Q: How can an antibody grip a surface where positive charges sit among greasy side chains, spread over strands, loops and a helix? That is the problem posed by this bacterial DUF1659 domain-containing protein.

The target is: MALQSLPYNSRLILRVQIGVQSGNPVLRNRSFNNVKPNAPDEAVYVVAQTLGNLQKYPVVKVVRTNDEELVEV

The starting antibody Fv is: VH: QVELVQSGAEVKKPGESLKISCKGSGYTFDIIWIGWVRQAPGKGLEWMGIINLGNSNTRYSPSFQGQVTISADKSISTAYLQWSSLKASDTAMYYCARDKPLSPDFVLDYWGQGTLVTVSS VL: DIALTQPASVSGSPGQSITISCTGTSSDIGDDSEFSWYQQHPGKAPKLMIYEDSKRPSGVSNRFSGSKSGNTASLTISGLQAEDEADYYCSSEALFGSYVVFGGGTKLTVL

Here is the predicted structure of the unmutated complex.
């Protein structure tokens, strides 16, 4: 059985710290859905830095999520 | 309680400069942003820009970029809106408002009473 | 520029429910941006009624509810009362958080 992995969707998540409660950071995610699935991580990270400079609160983590369709060939 | 007190009404002529103020009190959060909103007579709300009182980071609506200056003096918890040369079309009510803390978006939860600016010959 | 479109006016009778819509004219409005709603009585400063699409600040009646579907936000006022007669503005962040946009406003008349 041969399988092929077909990228079809990518998202960029900026995790921002909006506060501290009982010594723990309070975090919120900001999601950006229009990431080209084939874009290299380096290019996505440059975009993430640009978007991070627009955020009200500091970005503490950048996450990329990728969805792939598994198809039998 | 959070309170925003704006400077009094202004009557000006075209070409004059003006600086209006918004003094805040009652906040307990480290990061405070103050926004400015214009409302021309009989018209809707227009978001002008916002400033971080602590570090003076500032954002402008494209319609107001280069048209006004937003500044702050954190030592007295005050934000300012300034024109170098007023036009008759600057006649409007100007509100300041506090950005709601602990929301990732800019949201205006407490508003000043407004400063009426009238620019006429 | 990104625009938020609201009807110019809506009306209802006391006790009815009414809904005010707010639609973004660019796909950038409908990404993960969240909507807020403000109430303004004549001669008064605006008051925040809804933030983060559906959350109410302390002191706002639960007769006010907000929702979003795609690029369209809705403010619903149930049990309409005479004091609800006011102008209502939606707002959302534009261009990935660079600035904020208000809708054109909706005048609510209570008949």
């Amino acid at each position: 059985m041969a399988l092929q992995s077909l990228p079809y969707n990518s998202r960029l998540i900026l995790r921002v710290q909006i506060g501290v409660q009982s010594g723990n950071p309070v975090l919120r995610n900001r999601s950006f859905n229009n990431v080209k699935p084939n874009a290299p991580d380096e290019a996505v990270y440059v975009v993430a830095q640009t978007l991070g400079n627009l955020q009200k609160y500091p970005v503490v983590k950048v996450v990329r999520t990728n969805d792939e369709e598994l198809v039998e060939v | 309680q959070v309170e925003l007190v704006q400077s009094g009404a202004e009557v000006k002529k075209p070409g004059e400069s003006l600086k209006i103020s918004c003094k805040g009190s009652g906040y307990t959060f480290d990061i405070i942003w103050i926004g400015w909103v214009r409302q021309a007579p009989g018209k809707g709300l227009e978001w002008m820009g916002i400033i971080n009182l602590g570090n003076s980071n500032t954002r402008y609506s494209p319609s107001f970029q280069g048209q006004v200056t937003i500044s702050a003096d954190k030592s007295i918890s005050t934000a300012y809106l300034q024109w170098s040369s007023l036009k008759a079309s600057d006649t409007a009510m100007y509100y300041c408002a506090r950005d709601k803390p602990l929301s990732p978006d800019f949201v205006l939860d407490y508003w000043g009473q407004g400063t009426l600016v009238t620019v006429s010959s | 520029d990104i625009a938020l479109t609201q009807p110019a006016s809506v009306s209802g009778s006391p006790g009815q429910s009414i809904t005010i819509s707010c639609t973004g004219t660019s796909s950038d409005i409908g990404d993960d941006s969240e909507f807020s709603w403000y109430q303004q009585h004549p001669g008064k400063a605006p008051k925040l009624m809804i933030y983060e699409d559906s959350k109410r600040p302390s002191g706002v009646s639960n007769r006010f509810s907000g929702s979003k579907s795609g690029n369209t936000a809705s403010l619903t006022i149930s049990g309409l009362q005479a004091e609800d007669e006011a102008d209502y503005y939606c707002s959302s962040e534009a261009l990935f958080g660079s600035y904020v946009v208000f809708g054109g406003g909706t005048k609510l008349t209570v008949l």

A: It has to pair charges and cover hydrophobic groups without stranding polar atoms. All structures and binding changes here are computed, not measured. Numbering runs sequentially along each chain, and the antibody's residues are marked heavy or light.

Q: Is the heavy R59K variant predicted to strengthen or weaken binding?

A: It is predicted to weaken it. In CDR-H2, heavy Arg59 rests against target Leu54 and hydrogen-bonds to the backbone of Asn53 and Leu54. The variant has no reliable pose, but since lysine keeps the charge, arginine's reach and multiple donors may be what matters.

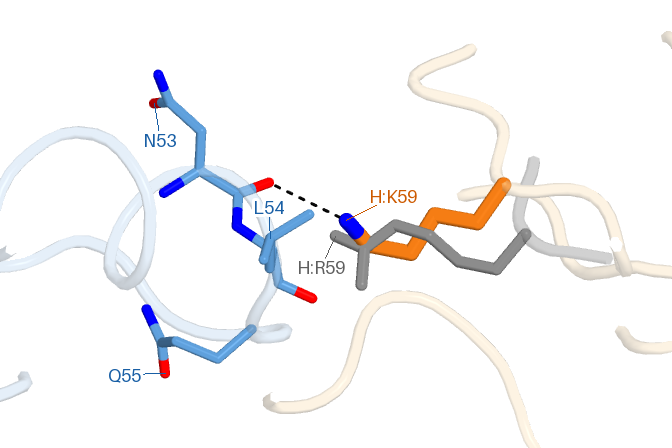
Heavy R59K is shown with the old side chain gray, the new one orange, and target Asn53, Leu54 and Gln55 blue. In every panel, a dashed line is a polar contact in that particular model; the description keeps to bonds found in a majority of the models.

Q: Say what heavy W33E does to the interaction.

A: It loosens the modelled interaction. Heavy Trp33, in CDR-H1, only grazes target Lys56, and glutamate's placement is uncertain. So small a contact explains little; perhaps the ring supports the neighbouring loops.

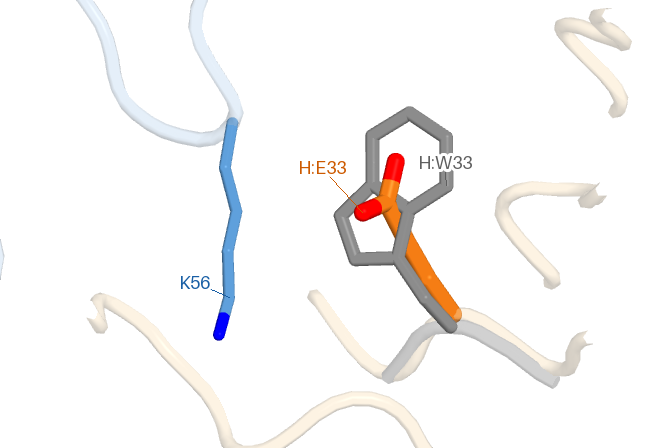
Heavy W33E is overlaid on the earlier pose beside target Lys56.

Q: Would you expect heavy P101I and P104Y with light S98Y to destabilise the complex?

A: Yes, it is likely destabilised. In CDR-H3, heavy Pro101 brushes target Tyr57, while heavy Pro104 lies against target Arg28 and Arg30, its backbone bonding to the latter. Light Ser98, in CDR-L3, skims target Leu54. The new contacts are unresolved, and no single mutation can be blamed.

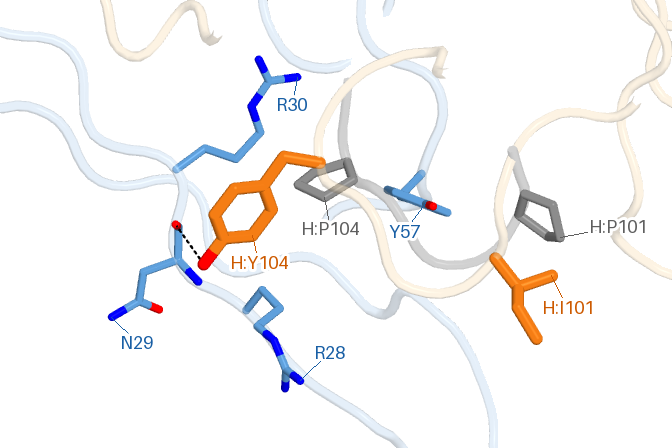
Heavy P104Y and P101I appear with target Arg28, Arg30 and Tyr57.

Q: What consequence do heavy R59N and P104E with light F96L have?

A: Predicted binding becomes weaker. Light Phe96, in CDR-L3, covers target Phe32 and Leu51. No dependable pose emerges, but leucine may cover less and asparagine may fall short of the target backbone, outweighing any attraction between glutamate and the target's arginines.

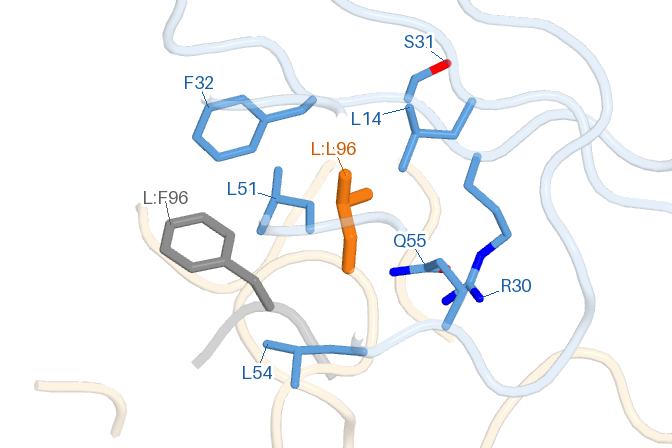
Light F96L is drawn among target residues including Phe32, Leu51 and Leu54.

Q: What would you expect heavy D99Q and K100D to do to binding strength?

A: Probably weaken it. Both CDR-H3 residues hold target Lys56, heavy Asp99 by a salt bridge and heavy Lys100 through its backbone. The new geometry is unclear, but glutamine cannot form that bridge, and an acid next door apparently does not compensate.

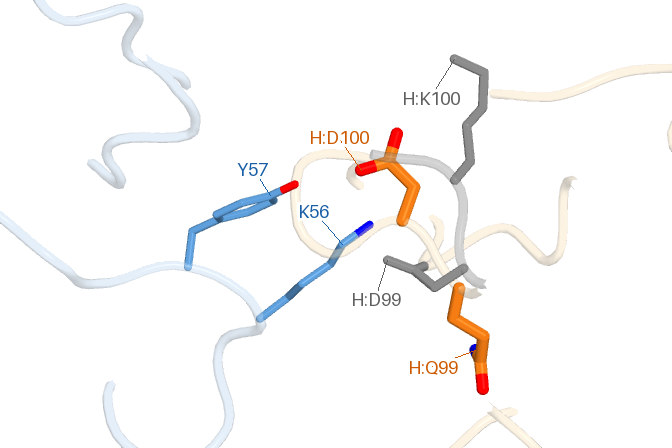
Heavy D99Q and K100D are overlaid on the earlier pose near target Lys56 and Tyr57.

Q: Are heavy L102G and P104E predicted to strengthen or weaken binding?

A: The prediction is weaker binding. Heavy Leu102, in CDR-H3, touches target Ile18 and bonds through its backbone to target Tyr57. The variant cannot be placed reliably; losing both leucine's bulk and proline's rigidity may leave the loop too floppy.

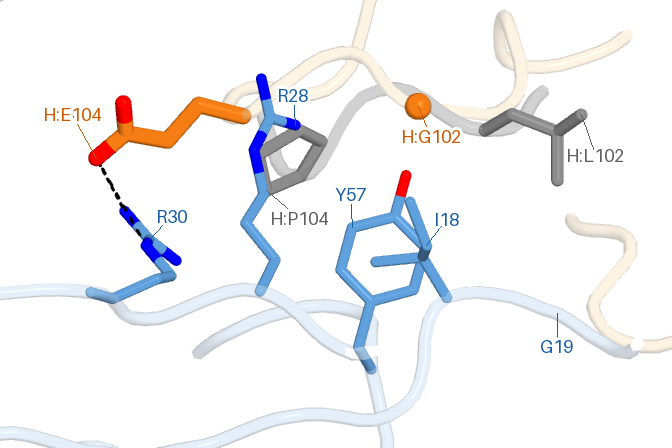
Heavy P104E and L102G appear with target Ile18, Arg28, Arg30 and Tyr57.

Q: Say what heavy P104I with light L95G does to the interaction.

A: The pair tightens the predicted interaction and becomes the working design. Heavy Ile104 keeps proline's contacts with target Arg30 and trades Arg28 for Val16, a natural partner for a branched hydrocarbon. Light Gly95, like the leucine before it, hardly meets target Leu54, but its CDR-L3 neighbours gain: light Phe96 makes a backbone hydrogen bond to target Gln55, and light Ser98 settles against Leu54. Target Arg28 loses both a salt bridge to light Glu52 and a like-charged neighbour, light Lys55. Either mutation could be responsible.

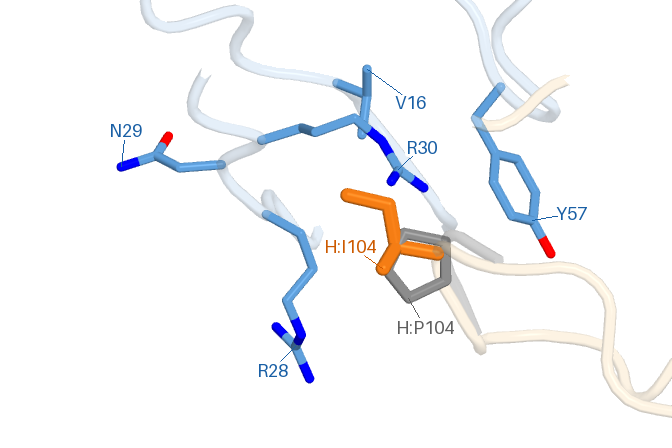
Heavy P104I is shown with target Val16, Arg28 and Arg30.

Q: Would heavy L102I and S103L with light G97W destabilise the complex?

A: Yes, the predicted loss is large. The backbones of heavy Leu102 and Ser103 bond to target Tyr57 and Lys56 respectively, and light Gly97 lies just within reach of target Arg30 and Leu54. Added bulk may disturb both loops, though no trustworthy pose shows it.

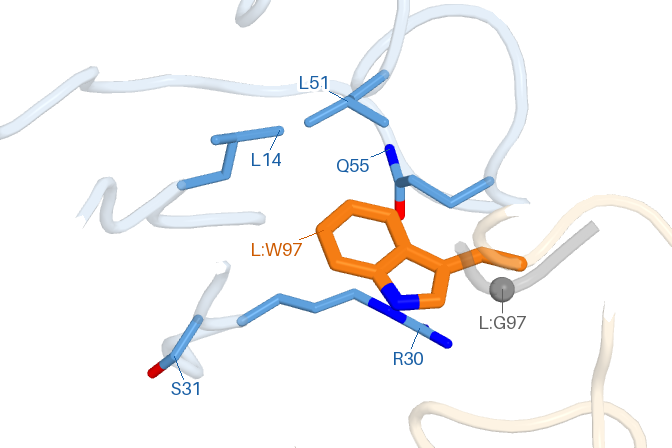
Light G97W appears with target Arg30, Ser31, Leu51 and Gln55.

Q: What consequence does light G97R have alone?

A: Computed binding becomes weaker. Light Arg97 only brushes target Leu54. Heavy Ser103 gains a backbone bond to target Tyr57 and light Glu52 regains its salt bridge, but heavy Ile104 leaves target Val16 and light Phe96 loses its bond to Gln55. A long cation near this basic surface may shift the whole fit.

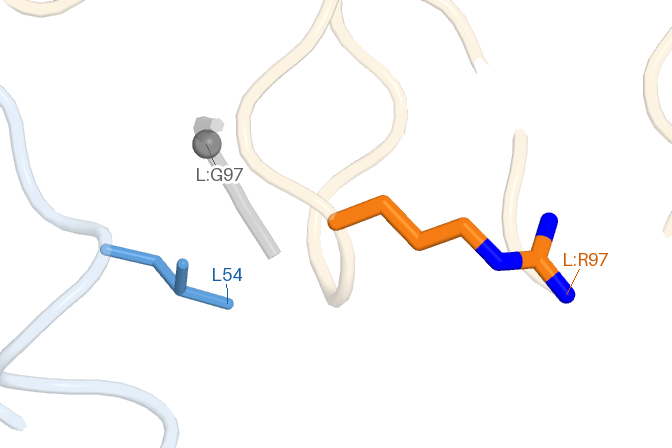
Light G97R is shown beside target Leu54, with the old binder laid onto the new pose.

Q: What would you expect from heavy D99Y and D105Q with light F96S?

A: Probably much weaker binding. The two heavy-chain aspartates form salt bridges with target Lys56 and Arg30 respectively, and light Phe96 covers the hydrophobic patch. The resulting pose is uncertain, but neutral replacements cannot pair those charges, and serine offers little cover.

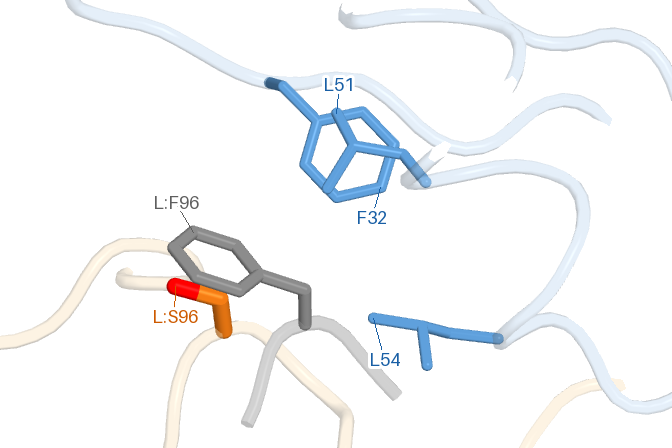
Light F96S is overlaid on the earlier pose with target Phe32, Leu51 and Leu54.

Q: Are heavy I104P and F106W with light D32Y predicted to strengthen or weaken binding?

A: They are predicted to weaken it greatly. Heavy Pro104 gives up target Val16 for Arg28, which again lies near light Lys55. Heavy Trp106 leans on target Lys56 as phenylalanine does, while light Tyr32, in CDR-L1, loses aspartate's faint touch on target Ser31. Lost hydrophobic contact and renewed repulsion may both contribute.

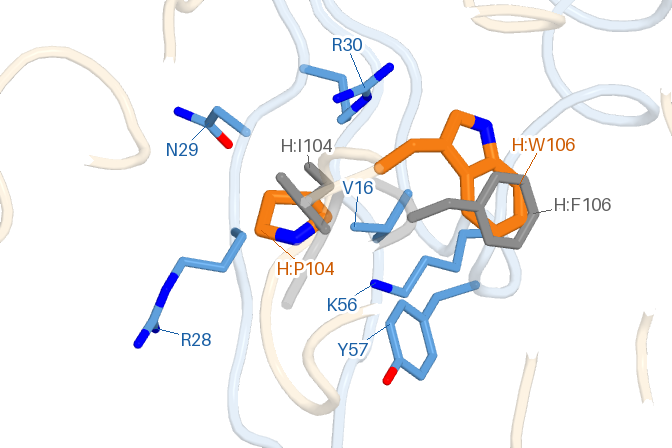
Heavy I104P and F106W appear with target Val16, Arg28, Arg30 and Lys56.

Q: Say what heavy D99G, S103M and I104A do to the interaction.

A: They loosen it sharply in the prediction, leaving no clear pose. Glycine removes the charge partner of target Lys56, methionine might disturb the backbone bond to that lysine, and alanine is probably too short to reach target Val16.

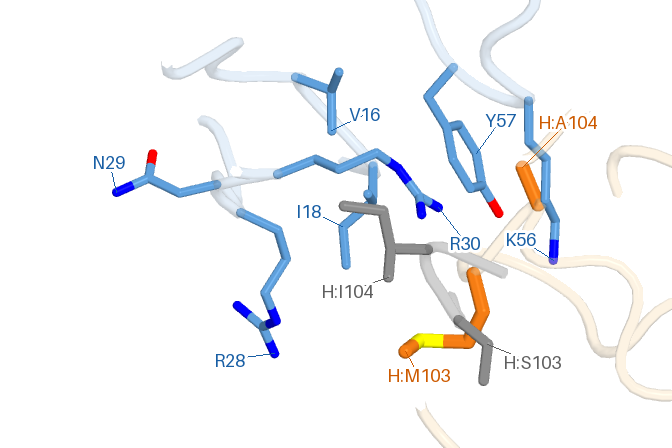
Heavy I104A and S103M are overlaid on the earlier pose near target Val16, Arg30 and Lys56.

Q: Would heavy R59P and L102V with light S98M destabilise the complex?

A: Yes, it is likely far less stable. Proline cannot reproduce heavy Arg59's hydrogen bond to the backbone of target Asn53. The other mutations alter residues that contact target Tyr57 and Leu54, but without a settled pose their share is unknown.

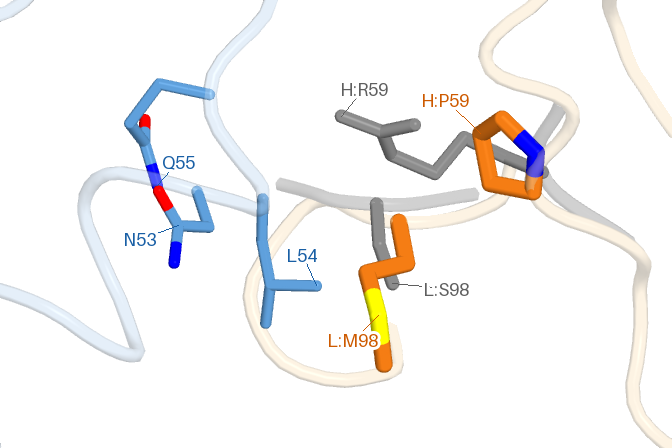
Heavy R59P and light S98M are overlaid on the earlier pose beside target Asn53, Leu54 and Gln55.

Q: What consequence does heavy L102M have?

A: Predicted binding becomes stronger, and the mutation joins the working design. Heavy Met102 keeps the backbone bond to target Tyr57 and adds contact with Val26, while light Phe96 picks up target Leu54. Methionine's flexible, unbranched chain plausibly reaches hydrophobic surface that leucine misses. Glycine, isoleucine and valine are shorter too, though their variants carry other mutations.

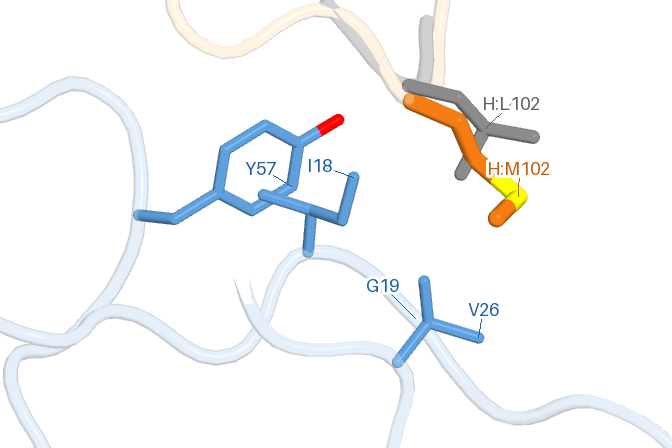
Heavy L102M is shown with target Ile18, Val26 and Tyr57.

Q: What would you expect from heavy I34D with light D32G and S98Y?

A: Probably stronger binding, so all three enter the working design. Heavy position 34, in CDR-H1, makes no lasting target contact with either side chain. Light Gly32 gives up a hydrogen bond to the backbone of target Ser31, and light Tyr98 stays against target Leu54. Light Ile29 now meets target Arg30 and Phe32, perhaps because glycine lets CDR-L1 rearrange.

There are costs: heavy Arg59 and Asp99 lose close packing with target Leu54 and Lys56 respectively, and heavy Ile104 loses its backbone bond to Arg30. The gain can only be credited to the combination.

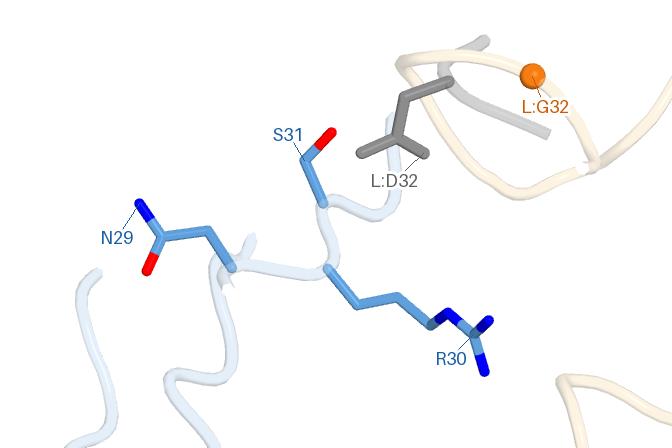
Light D32G appears with target Asn29, Arg30 and Ser31.

Q: Is heavy I104P with light Y98R predicted to strengthen or weaken binding?

A: It is predicted to weaken it greatly. Light Arg98 still touches target Leu54, as heavy Arg59 now does, and target Arg30 regains bonds to heavy Pro104 and light Glu93. But proline abandons target Val16, heavy Met102 loses target Ile18, light Ile29 loses target Arg30 and Phe32, and light Lys55 again approaches target Arg28. The recovered polar bonds seem not to repay those losses.

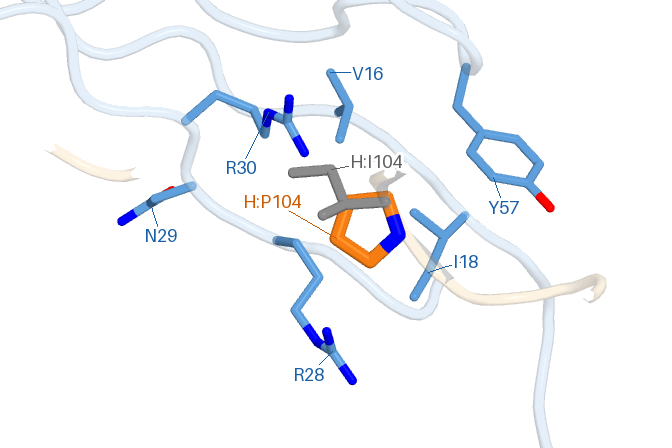
Heavy I104P is shown with target Val16, Ile18, Arg28 and Arg30.

Q: Which design comes out best overall?

A: The one carrying heavy I34D, L102M and P104I with light D32G, L95G and S98Y. It is predicted to bind far better than the start, with moderate confidence in its modelled interface.

Its sequence is: VH: QVELVQSGAEVKKPGESLKISCKGSGYTFDIIWDGWVRQAPGKGLEWMGIINLGNSNTRYSPSFQGQVTISADKSISTAYLQWSSLKASDTAMYYCARDKPMSIDFVLDYWGQGTLVTVSS VL: DIALTQPASVSGSPGQSITISCTGTSSDIGDGSEFSWYQQHPGKAPKLMIYEDSKRPSGVSNRFSGSKSGNTASLTISGLQAEDEADYYCSSEAGFGYYVVFGGGTKLTVL

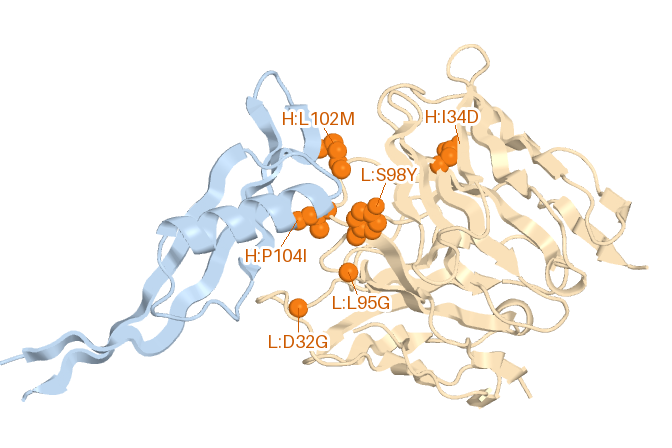
The final complex shows the target pale blue, the binder pale orange, and side chains that differ from the start as orange spheres.

Q: What does this target want from a binder?

A: The predictions favor a CDR-H3 that combines acids with hydrophobic reach. Heavy Asp99 and Asp105 pair with target Lys56 and Arg30, while backbone hydrogen bonds and heavy Phe106 surround that lysine. Flexible heavy Met102 covers target Ile18 and Val26, and branched heavy Ile104 reaches Val16.

Around the target's helix, they favor heavy Arg59 for backbone hydrogen bonds, with aromatic light Phe96 and Tyr98 over the patch formed by target Phe32, Leu51 and Leu54. In CDR-L1, light Ile29 supplies packing, light Asp28 and Gly30 bond to the target backbone, and light Glu34 pairs with target Arg28.

They disfavor lysine at heavy 59, glutamate at heavy 33 and arginine at light 97. Less certainly, because the evidence comes from combined mutations, they argue against removing the CDR-H3 acids, shrinking light Phe96 or restoring proline at heavy 104.